Target, a putative bacterial MbtH-like protein: MSTREHTAGPRVQVVVNHEEQYSIWPADREPPAGWTPVGVAGPEEECLDWIEAHWTDLRPLSLRRAMGAERVAAP

Starting antibody Fv: VH: EVQLVESGAEVKKPGSSVKVSCKASGDTSNKYVISWVRQAPGQGLEWMGGIIMFNGRANYAQKFQGRVTITADESTSTAYMELSSLRSEDTAVYYCARTDLLFGGLGFGRHGMDVWGQGTTVTVSS VL: QSALTQPASVSGSLGQSVTISCTGSSSDVGLVYNLSWYQQHPGKAPNLMIYDTNRASGVSNRFSGSKSGNTASLTISGLQAEDEADYYCSSQLRLSTWVFGGGTKLTVL

Backbone model:
């Protein structure tokens, strides 16, 4: 038995930018330029759970790549 | 106006446990994180762990893993922190602090701890 | 050892500027990306001043945050007596996970 299903919030979608940073956006509206749907939509809580589970490193992708490139380029 | 109110000061013996509460008022949203941060006398701030209020999922700093339990009662907007096996070095002020997950715009989740409780003094002595 | 290193103390004269640094360890380059600054007066709870490089609501424009490389900086201009406090940087590692620097005591001369 779950009481959380009584809390009907607006439907949202999970969006991502080219830096692998995540946010939510209204599910019935096109995301802004630079943001792409990941294919997850629903109540806010479900989308927030998805983001928390998948966004495990808040650093932008370009920075993470620069850090990895420094290690690889050593020889 | 969002406020966090913590439970009153505690005096405890070594080996016992303490449970501190943190009640949010003035906020109808459950889309926030409550962090627990402690400060021993004359020392700096130390993050202990945090809990996502709407799903009750908690994460802990490695130092406290196994001794701290953070829980939430969403229906009363209250988070709890329980620290077990108390020692004298656990004497500290224990703060709760809020991070709002829905601060608007596409800068999601990067707003800092913007509301703090008044702090709960826990004294551990024999 | 804290993953974020702050000087133990800094000082400045009334009306001058001071800068407080917060540096990630060499193994945690980029730790300062999602970094906030807190001010704490004696006996009081911390107060959010800067999140990333943005001033929190109600914070004087004398306070500014910046970052370069693996160092974040808090600059306080026009130093006033009430700025004497402890200052902490804190990095957000995940949405619900933080780490604090060791803190810096600012003395106003």
């Amino acid at each position: 038995m779950s009481t959380r299903e009584h809390t009907a919030g607006p439907r949202v979608q999970v969006v991502v930018n080219h830096e692998e940073q995540y946010s939510i956006w209204p599910a019935d509206r096109e995301p802004p330029a630079g943001w792409t749907p990941v294919g997850v939509a629903g109540p806010e809580e479900e989308c927030l759970d998805w983001i928390e589970a998948h966004w495990t490193d808040l650093r932008p992708l370009s920075l993470r790549r620069a850090m990895g490139a420094e290690r690889v380029a050593a020889p | 106006e969002v406020q966090l109110v913590e439970s009153g000061a505690e005096v405890k013996k070594p080996g016992s446990s303490v449970k501190v509460s943190c009640k949010a008022s003035g906020d109808t949203s459950n889309k926030y994180v409550i962090s627990w941060v402690r400060q021993a006398p004359g020392q700096g701030l130390e993050w202990m762990g945090g809990i996502i209020m709407f799903n009750g999922r908690a994460n802990y700093a490695q130092k406290f893993q196994g001794r701290v339990t953070i829980t939430a009662d969403e229906s009363t907007s209250t988070a709890y922190m329980e620290l077990s096996s108390l020692r004298s070095e656990d004497t500290a002020v224990y703060y709760c602090a809020r991070t709002d997950l829905l601060f608007g715009g596409l800068g999601f989740g990067r707003h800092g701890m913007d509301v703090w409780g008044q702090g709960t003094t826990v004294t551990v002595s024999s | 050892q804290s993953a974020l290193t702050q000087p133990a103390s800094v000082s400045g004269s009334l009306g001058q500027s001071v800068t407080i640094s917060c540096t990630g360890s060499s193994s945690d380059v980029g730790l300062v990306y999602n970094l906030s600054w807190y001010q704490q007066h004696p006996g009081k709870a911390p107060n959010l001043m800067i999140y990333d490089t943005n001033r929190a609501s109600g914070v004087s424009n004398r306070f500014s945050g910046s970052k370069s490389g693996n160092t974040a900086s808090l600059t306080i201009s026009g130093l006033q007596a009430e700025d004497e406090a402890d200052y902490y940087c804190s990095s957000q590692l995940r949405l619900s996970t933080w780490v604090f620097g060791g803190g810096t005591k600012l003395t106003v001369l």

The site combines an acidic helix, where Glu44, Glu45, Asp49 and Glu52 surround Leu48 and Ile51, with a strand running through Ser23 and Trp25. Nearby loops offer Pro32, Trp35, Leu58 and Pro60. Binder residues carry H: for the heavy chain or L: for the light chain and are numbered sequentially along each; target residues have no prefix. All structures and binding effects here are computed, not measured.

Trial 1 edits the starting design, our first lead, changing H:arginine 57 to tryptophan and L:leucine 93 to asparagine. The arginine, in CDR-H2, forms a salt bridge with Glu52, while the leucine, in CDR-L3, grazes Thr56, Asp57 and Leu58. Predicted affinity is much lower, and no reliable pose emerges. Losing the charge pair may hurt, but either edit could be responsible.

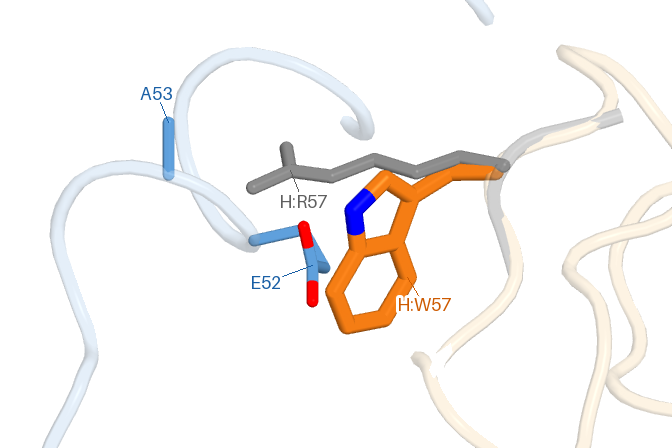
H:arginine 57 to tryptophan, overlaid on the earlier pose near Glu52 and Ala53, with the old side chain gray, the new one orange and the target blue. Here and below, any dashes link polar atoms that lie close in one sampled model; some don't hold up in repeat predictions, and the text doesn't count them.

Trial 2 pairs L:leucine 93 to asparagine with H:glycine 56 to alanine, at a CDR-H2 position that has no lasting target contact. The predicted effect is strongly negative, and the pose is again uncertain. Suspicion falls on the shared asparagine, although it is never tested alone.

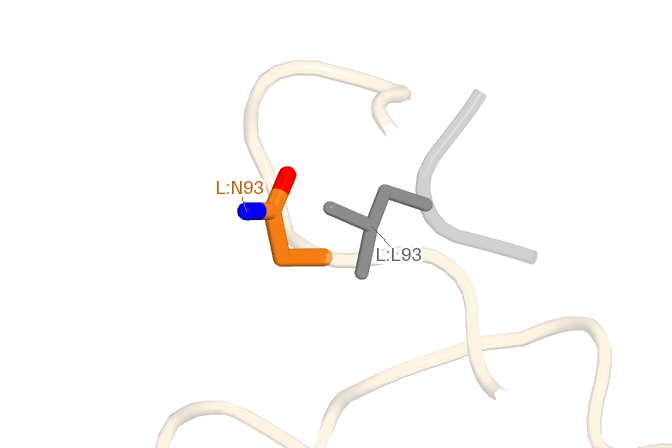
L:leucine 93 to asparagine, overlaid on the earlier pose, with no target residue near enough to show.

Trial 3 changes L:glutamine 92 to arginine and L:arginine 94 to lysine, both in CDR-L3. The glutamine rests against Leu58. The old arginine lies against Thr56 and holds Glu52 through a salt bridge and a hydrogen bond to its backbone. Predicted affinity is higher, making this the current lead. L:Arg92 stays against Leu58, and L:Lys94 only brushes Thr56 and Leu58. Elsewhere, H:Asn55 gains a hydrogen bond to Glu52, and the H:Gly105 backbone gains one to Ser23. The benefit may therefore come from a better seating of the heavy chain.

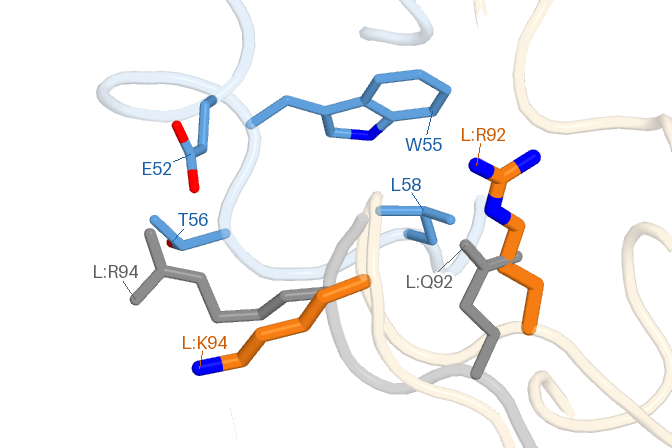
L:glutamine 92 to arginine and L:arginine 94 to lysine, with Glu52, Trp55, Thr56 and Leu58.

Trial 4 takes H:phenylalanine 108 to aspartate and L:lysine 94 to tyrosine. The CDR-H3 ring contacts Ser23, Leu48 and Ile51, whereas the lysine is peripheral. The predicted effect is negative, with no dependable pose. An aspartate plausibly fits poorly beside a hydrophobic patch on an acidic helix, though the tyrosine may contribute.

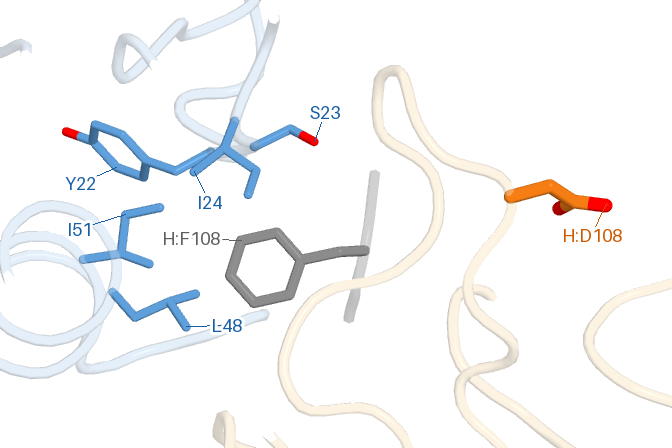
H:phenylalanine 108 to aspartate, overlaid on the earlier pose near Ser23, Leu48 and Ile51.

Trial 5 changes H:phenylalanine 108 to lysine and H:arginine 57 to asparagine, replacing that same ring and an arginine that now pairs with Asp49 and Glu52. Predicted affinity is higher, and both edits enter the current lead. H:Asn57 sits against Glu52 and hydrogen-bonds to it, while H:Lys108 finds no stable partner. H:Lys31 now reaches Glu44, H:Leu101 meets Leu48 and L:Tyr33 meets Leu63, although the hydrogen bonds from H:Gly105 to Ser23 and L:Tyr33 to Gln21 disappear. The new packing may outweigh these losses, but neither edit can be credited separately.

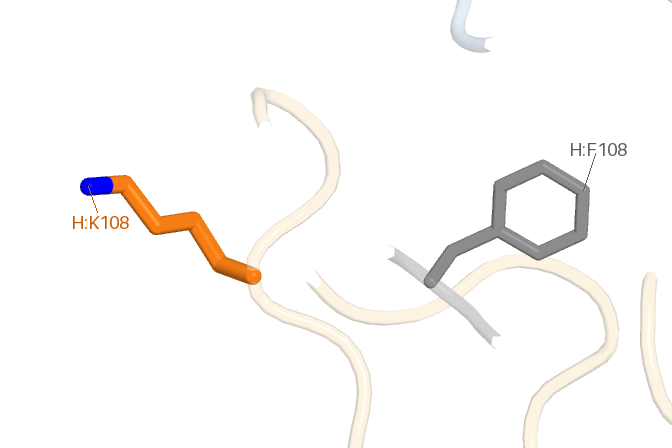
H:phenylalanine 108 to lysine, with the earlier binder overlaid on the new pose and no target residue in range.

Trial 6 changes H:asparagine 55 to arginine and L:tyrosine 33 to tryptophan. The CDR-H2 asparagine hydrogen-bonds to Asp49 and Glu52, and the CDR-L1 tyrosine covers Pro60 and Leu63. The result is a much lower predicted affinity. H:Arg55 forms a salt bridge with Asp49, but H:Asn57 lets go of Glu52, and L:Trp33 keeps only Pro60. The larger side chains may disturb a close fit that a new salt bridge cannot replace.

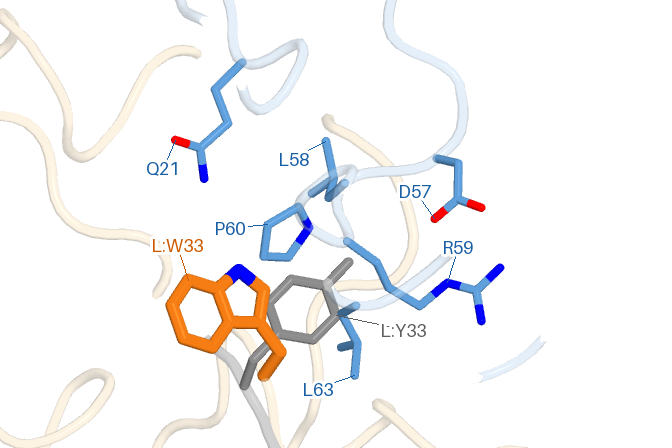
L:tyrosine 33 to tryptophan, with Gln21, Leu58, Pro60 and Leu63.

Trial 7 changes H:lysine 31 to alanine and returns H:asparagine 57 to arginine. The CDR-H1 lysine lies along Glu44, Glu45 and Leu48, forming a salt bridge with Glu45; the asparagine holds Glu52. The predicted effect is strongly negative, and the binder cannot be placed reliably. Since earlier leads accommodate H:Arg57, the missing lysine is the likelier cause.

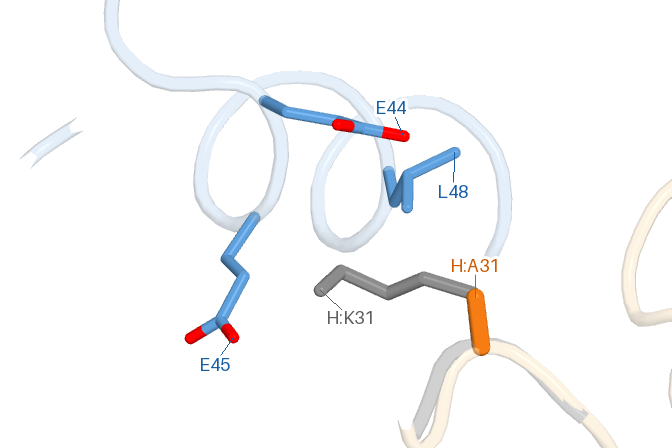
H:lysine 31 to alanine, overlaid on the earlier pose near Glu44, Glu45 and Leu48.

Trial 8 makes a single CDR-H3 edit, H:glycine 107 to asparagine, where the glycine only skims Ser23. The predicted effect is positive, and this becomes the current lead. H:Asn107 nestles against Ser23 and hydrogen-bonds to it and to the backbone of Tyr22 and Ile24. An amide both donates and accepts hydrogen bonds, which probably suits the exposed backbone of this strand.

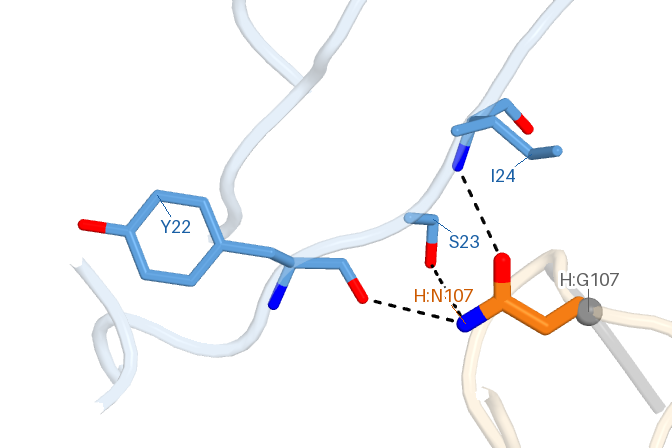
H:glycine 107 to asparagine, with Tyr22, Ser23 and Ile24.

Trial 9 changes L:asparagine 34 to glycine in CDR-L1, removing a side chain in faint contact with Leu58. Predicted affinity is lower. The glycine makes no lasting contact, and H:Leu106 and H:Asn107 lose their packing against Ser23, the asparagine also losing its hydrogen bond there. New contacts from H:Asn107 to Trp35 and L:Tyr33 to Leu58 apparently do not compensate. L:Asn34 may help position CDR-H3.

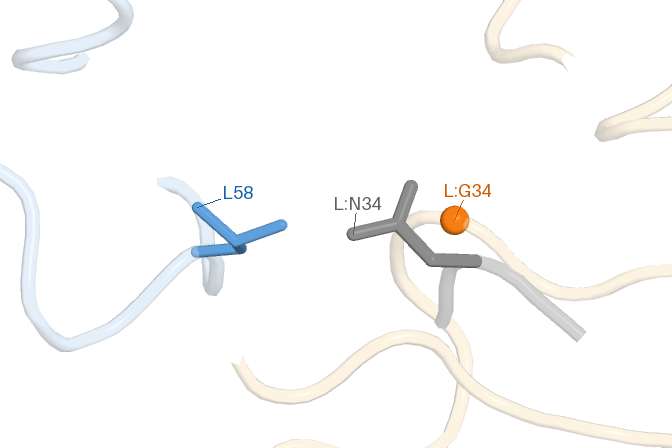
L:asparagine 34 to glycine, with Leu58.

Trial 10 changes H:phenylalanine 54 to arginine and L:leucine 93 to lysine. The CDR-H2 ring lies across Glu45, Leu48 and Asp49, and the leucine just reaches Leu58. Predicted affinity comes out far lower. H:Arg54 retains Leu48 and forms salt bridges with Glu45, Asp49 and Glu52, while L:Lys93 remains marginal. However, H:Lys31 switches its salt bridge from Glu45 to Glu44, and H:Asn55 loses Asp49. The arginine may be competing with its neighbours for acids they already hold.

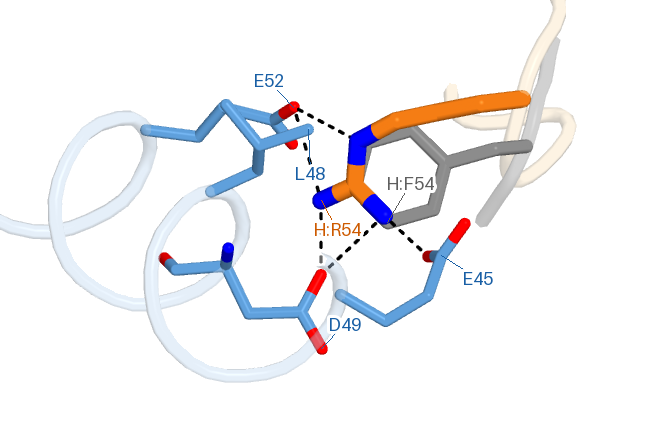
H:phenylalanine 54 to arginine, with Glu45, Leu48, Asp49 and Glu52.

Trial 11 takes H:phenylalanine 54 to histidine on that same helix patch, along with L:glycine 30 to serine, at a CDR-L1 position that grazes Arg59, Leu63 and Met67. Predicted affinity is essentially unchanged, so the current lead stays. H:His54 keeps Glu45 and Leu48 and hydrogen-bonds to Asp49, L:Ser30 leans on Arg59, and H:Lys31 loses Glu44. Another flat ring seems an adequate substitute.

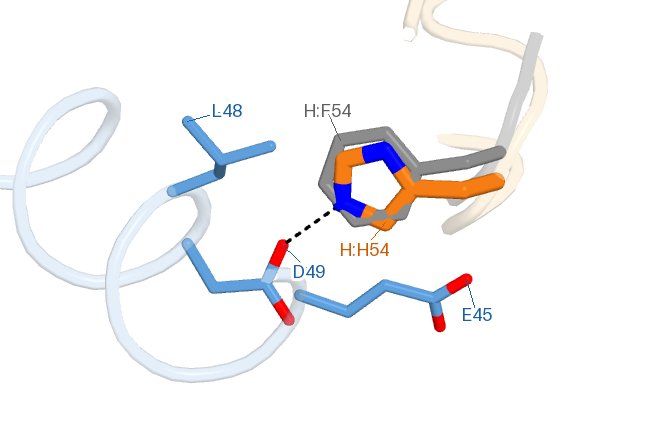
H:phenylalanine 54 to histidine, with Glu45, Leu48 and Asp49.

Trial 12 revisits both contacts, changing H:phenylalanine 54 to lysine and L:glycine 30 to tyrosine. The predicted effect is strongly negative. H:Lys54 lies against Glu44, Glu45 and Leu48 without a salt bridge, and L:Tyr30 meets Arg59. Despite new hydrogen bonds from H:Asn57 and H:Asn59 to the helix, H:Lys31 again abandons Glu45 for Glu44. This repetition suggests that a positive charge at H:54 displaces it, though both variants carry a second edit.

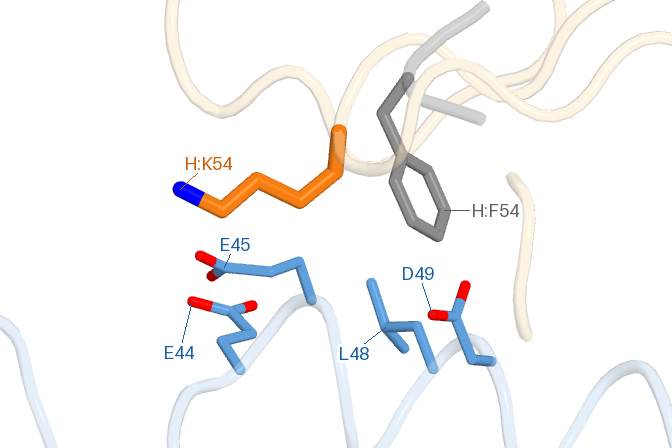
H:phenylalanine 54 to lysine, with Glu44, Glu45, Leu48 and Asp49.

Trial 13 changes H:leucine 101 to lysine, where CDR-H3 presses against Leu48. Predicted affinity is much lower. The lysine has no steady partner, H:Leu102 loses Ile24 and Ile51, and H:Asn107 loses its bond to Tyr22. A charge at this hydrophobic contact probably unsettles the loop, however acidic the surroundings are.

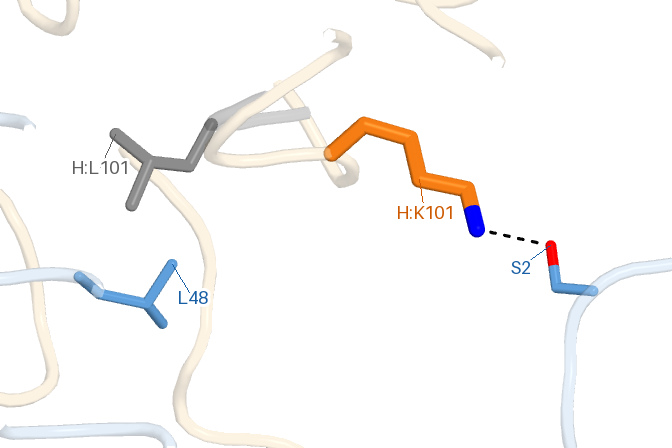
H:leucine 101 to lysine, with Ser2 and Leu48.

Trial 14 changes H:lysine 31 to tyrosine and L:lysine 94 to leucine. The first lysine pairs with Glu45, and the second brushes Thr56 and Leu58. A large negative effect is predicted, without a trustworthy pose. Tyrosine cannot supply the salt bridge, which is a plausible cause.

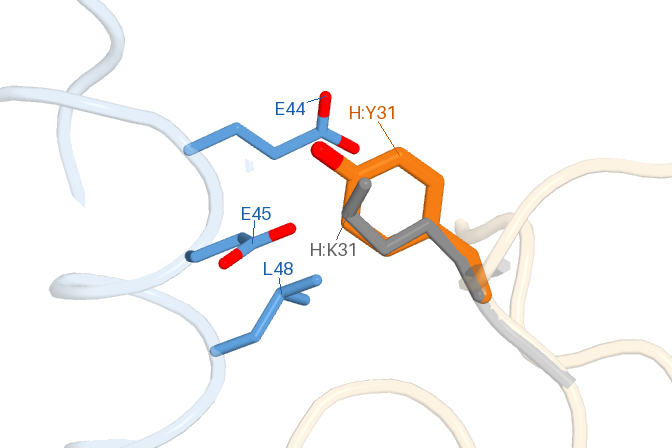
H:lysine 31 to tyrosine, overlaid on the earlier pose near Glu44, Glu45 and Leu48.

Trial 15 changes H:asparagine 30 to tyrosine, at a CDR-H1 residue that hydrogen-bonds to Glu45. The predicted effect is about neutral, and the edit is not kept. H:Tyr30 makes no stable contact and H:Lys31 loses Glu44, while the L:Val29 backbone gains a hydrogen bond to Arg59. The asparagine's bond appears dispensable, or its loss is offset.

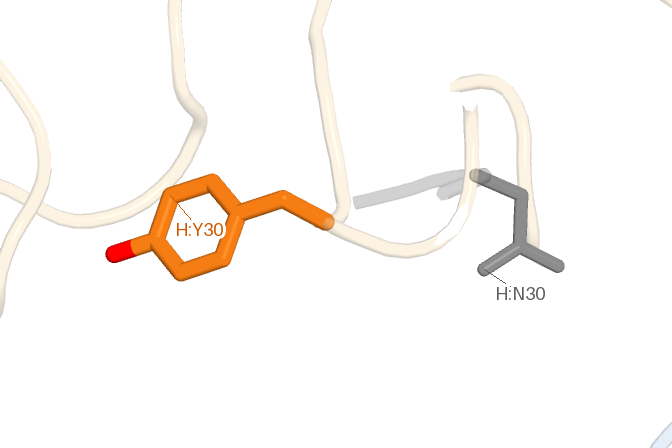
H:asparagine 30 to tyrosine, with the earlier binder overlaid on the new pose and no target residue in range.

Trial 16 combines H:lysine 31 to tyrosine, at the Glu45 salt bridge, with H:leucine 106 to valine. This CDR-H3 leucine fits among Ser23, Trp25, Pro32 and Trp35, and its backbone hydrogen-bonds to Ser23. Predicted affinity is far lower, and the pose is unresolved. Valine may be too short, but every variant lacking H:Lys31 fares similarly.

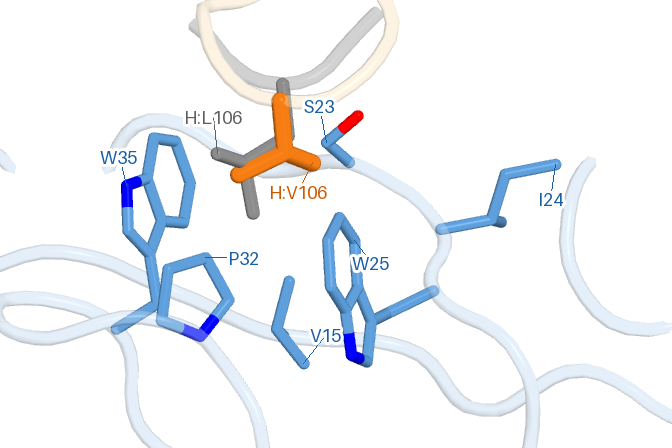
H:leucine 106 to valine, with Ser23, Trp25, Pro32 and Trp35.

Trial 17 changes L:asparagine 34 to methionine and L:arginine 92 to valine. Both old residues touch Leu58, the asparagine only lightly. The predicted effect is strongly negative. With no reliable pose, contacts cannot explain the result.

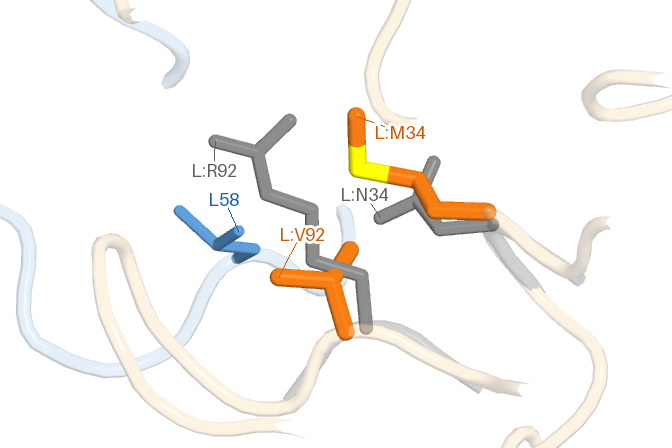
L:asparagine 34 to methionine and L:arginine 92 to valine, with Leu58.

Trial 18 changes only H:leucine 106 to glutamine, at its seat among Ser23, Trp25, Pro32 and Trp35. Predicted affinity is lower. The glutamine keeps only Trp25, and H:Asn107 loses its bonds to the strand backbone, although H:Leu102 gains Ser23 and H:Phe103 gains Trp55. Leucine's nonpolar bulk probably anchors the loop and lines up its neighbour.

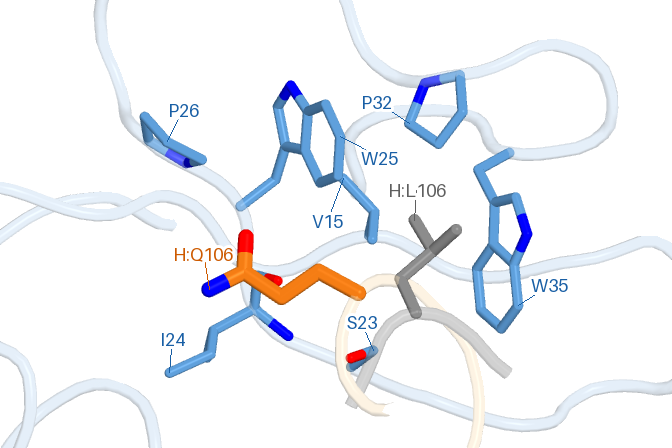
H:leucine 106 to glutamine, with Ser23, Trp25, Pro32 and Trp35.

The best design is the lead from trial 8, carrying H:Asn57, H:Asn107, H:Lys108, L:Arg92 and L:Lys94. Its predicted affinity is much higher than that of the starting design, and its interface is modelled with confidence.

Final sequence: VH: EVQLVESGAEVKKPGSSVKVSCKASGDTSNKYVISWVRQAPGQGLEWMGGIIMFNGNANYAQKFQGRVTITADESTSTAYMELSSLRSEDTAVYYCARTDLLFGGLNKGRHGMDVWGQGTTVTVSS VL: QSALTQPASVSGSLGQSVTISCTGSSSDVGLVYNLSWYQQHPGKAPNLMIYDTNRASGVSNRFSGSKSGNTASLTISGLQAEDEADYYCSSRLKLSTWVFGGGTKLTVL

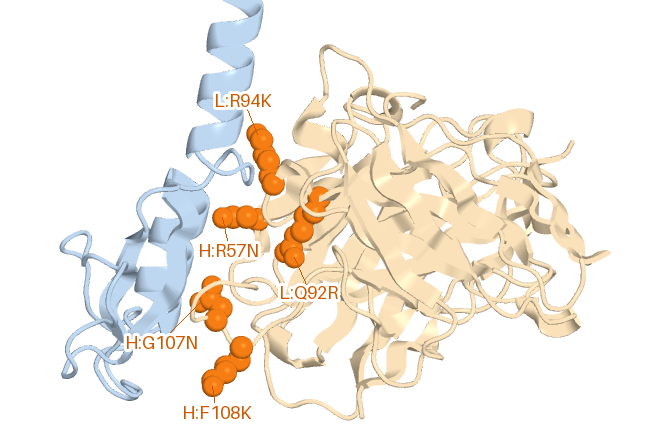
The whole final complex, with the target pale blue, the binder pale orange and side chains that differ from the start as orange spheres.

Along the acidic helix, the predictions favor a lysine at H:31 paired with Glu45, a flat ring at H:54 over Leu48, and compact hydrogen-bonding side chains at H:55 and H:57 facing Asp49 and Glu52. In CDR-H3 they favor leucines at H:101 and H:102 against the Leu48 patch, a leucine at H:106 against Trp25, Pro32 and Trp35, and an asparagine at H:107 bonded to the strand. H:Phe103, L:Arg92 and L:Leu95 surround Leu58, while L:Tyr33 covers Pro60 and Leu63.

Single edits give the clearest predicted warnings: avoid lysine at H:101, a polar replacement at H:106 and removal of the L:Asn34 side chain. Paired edits argue more tentatively against losing H:Lys31, replacing L:Leu93 or putting long positive side chains at H:54 and H:55. On this acidic site, the predictions favor preserving hydrophobic packing and well-placed hydrogen bonds over simply adding positive charge.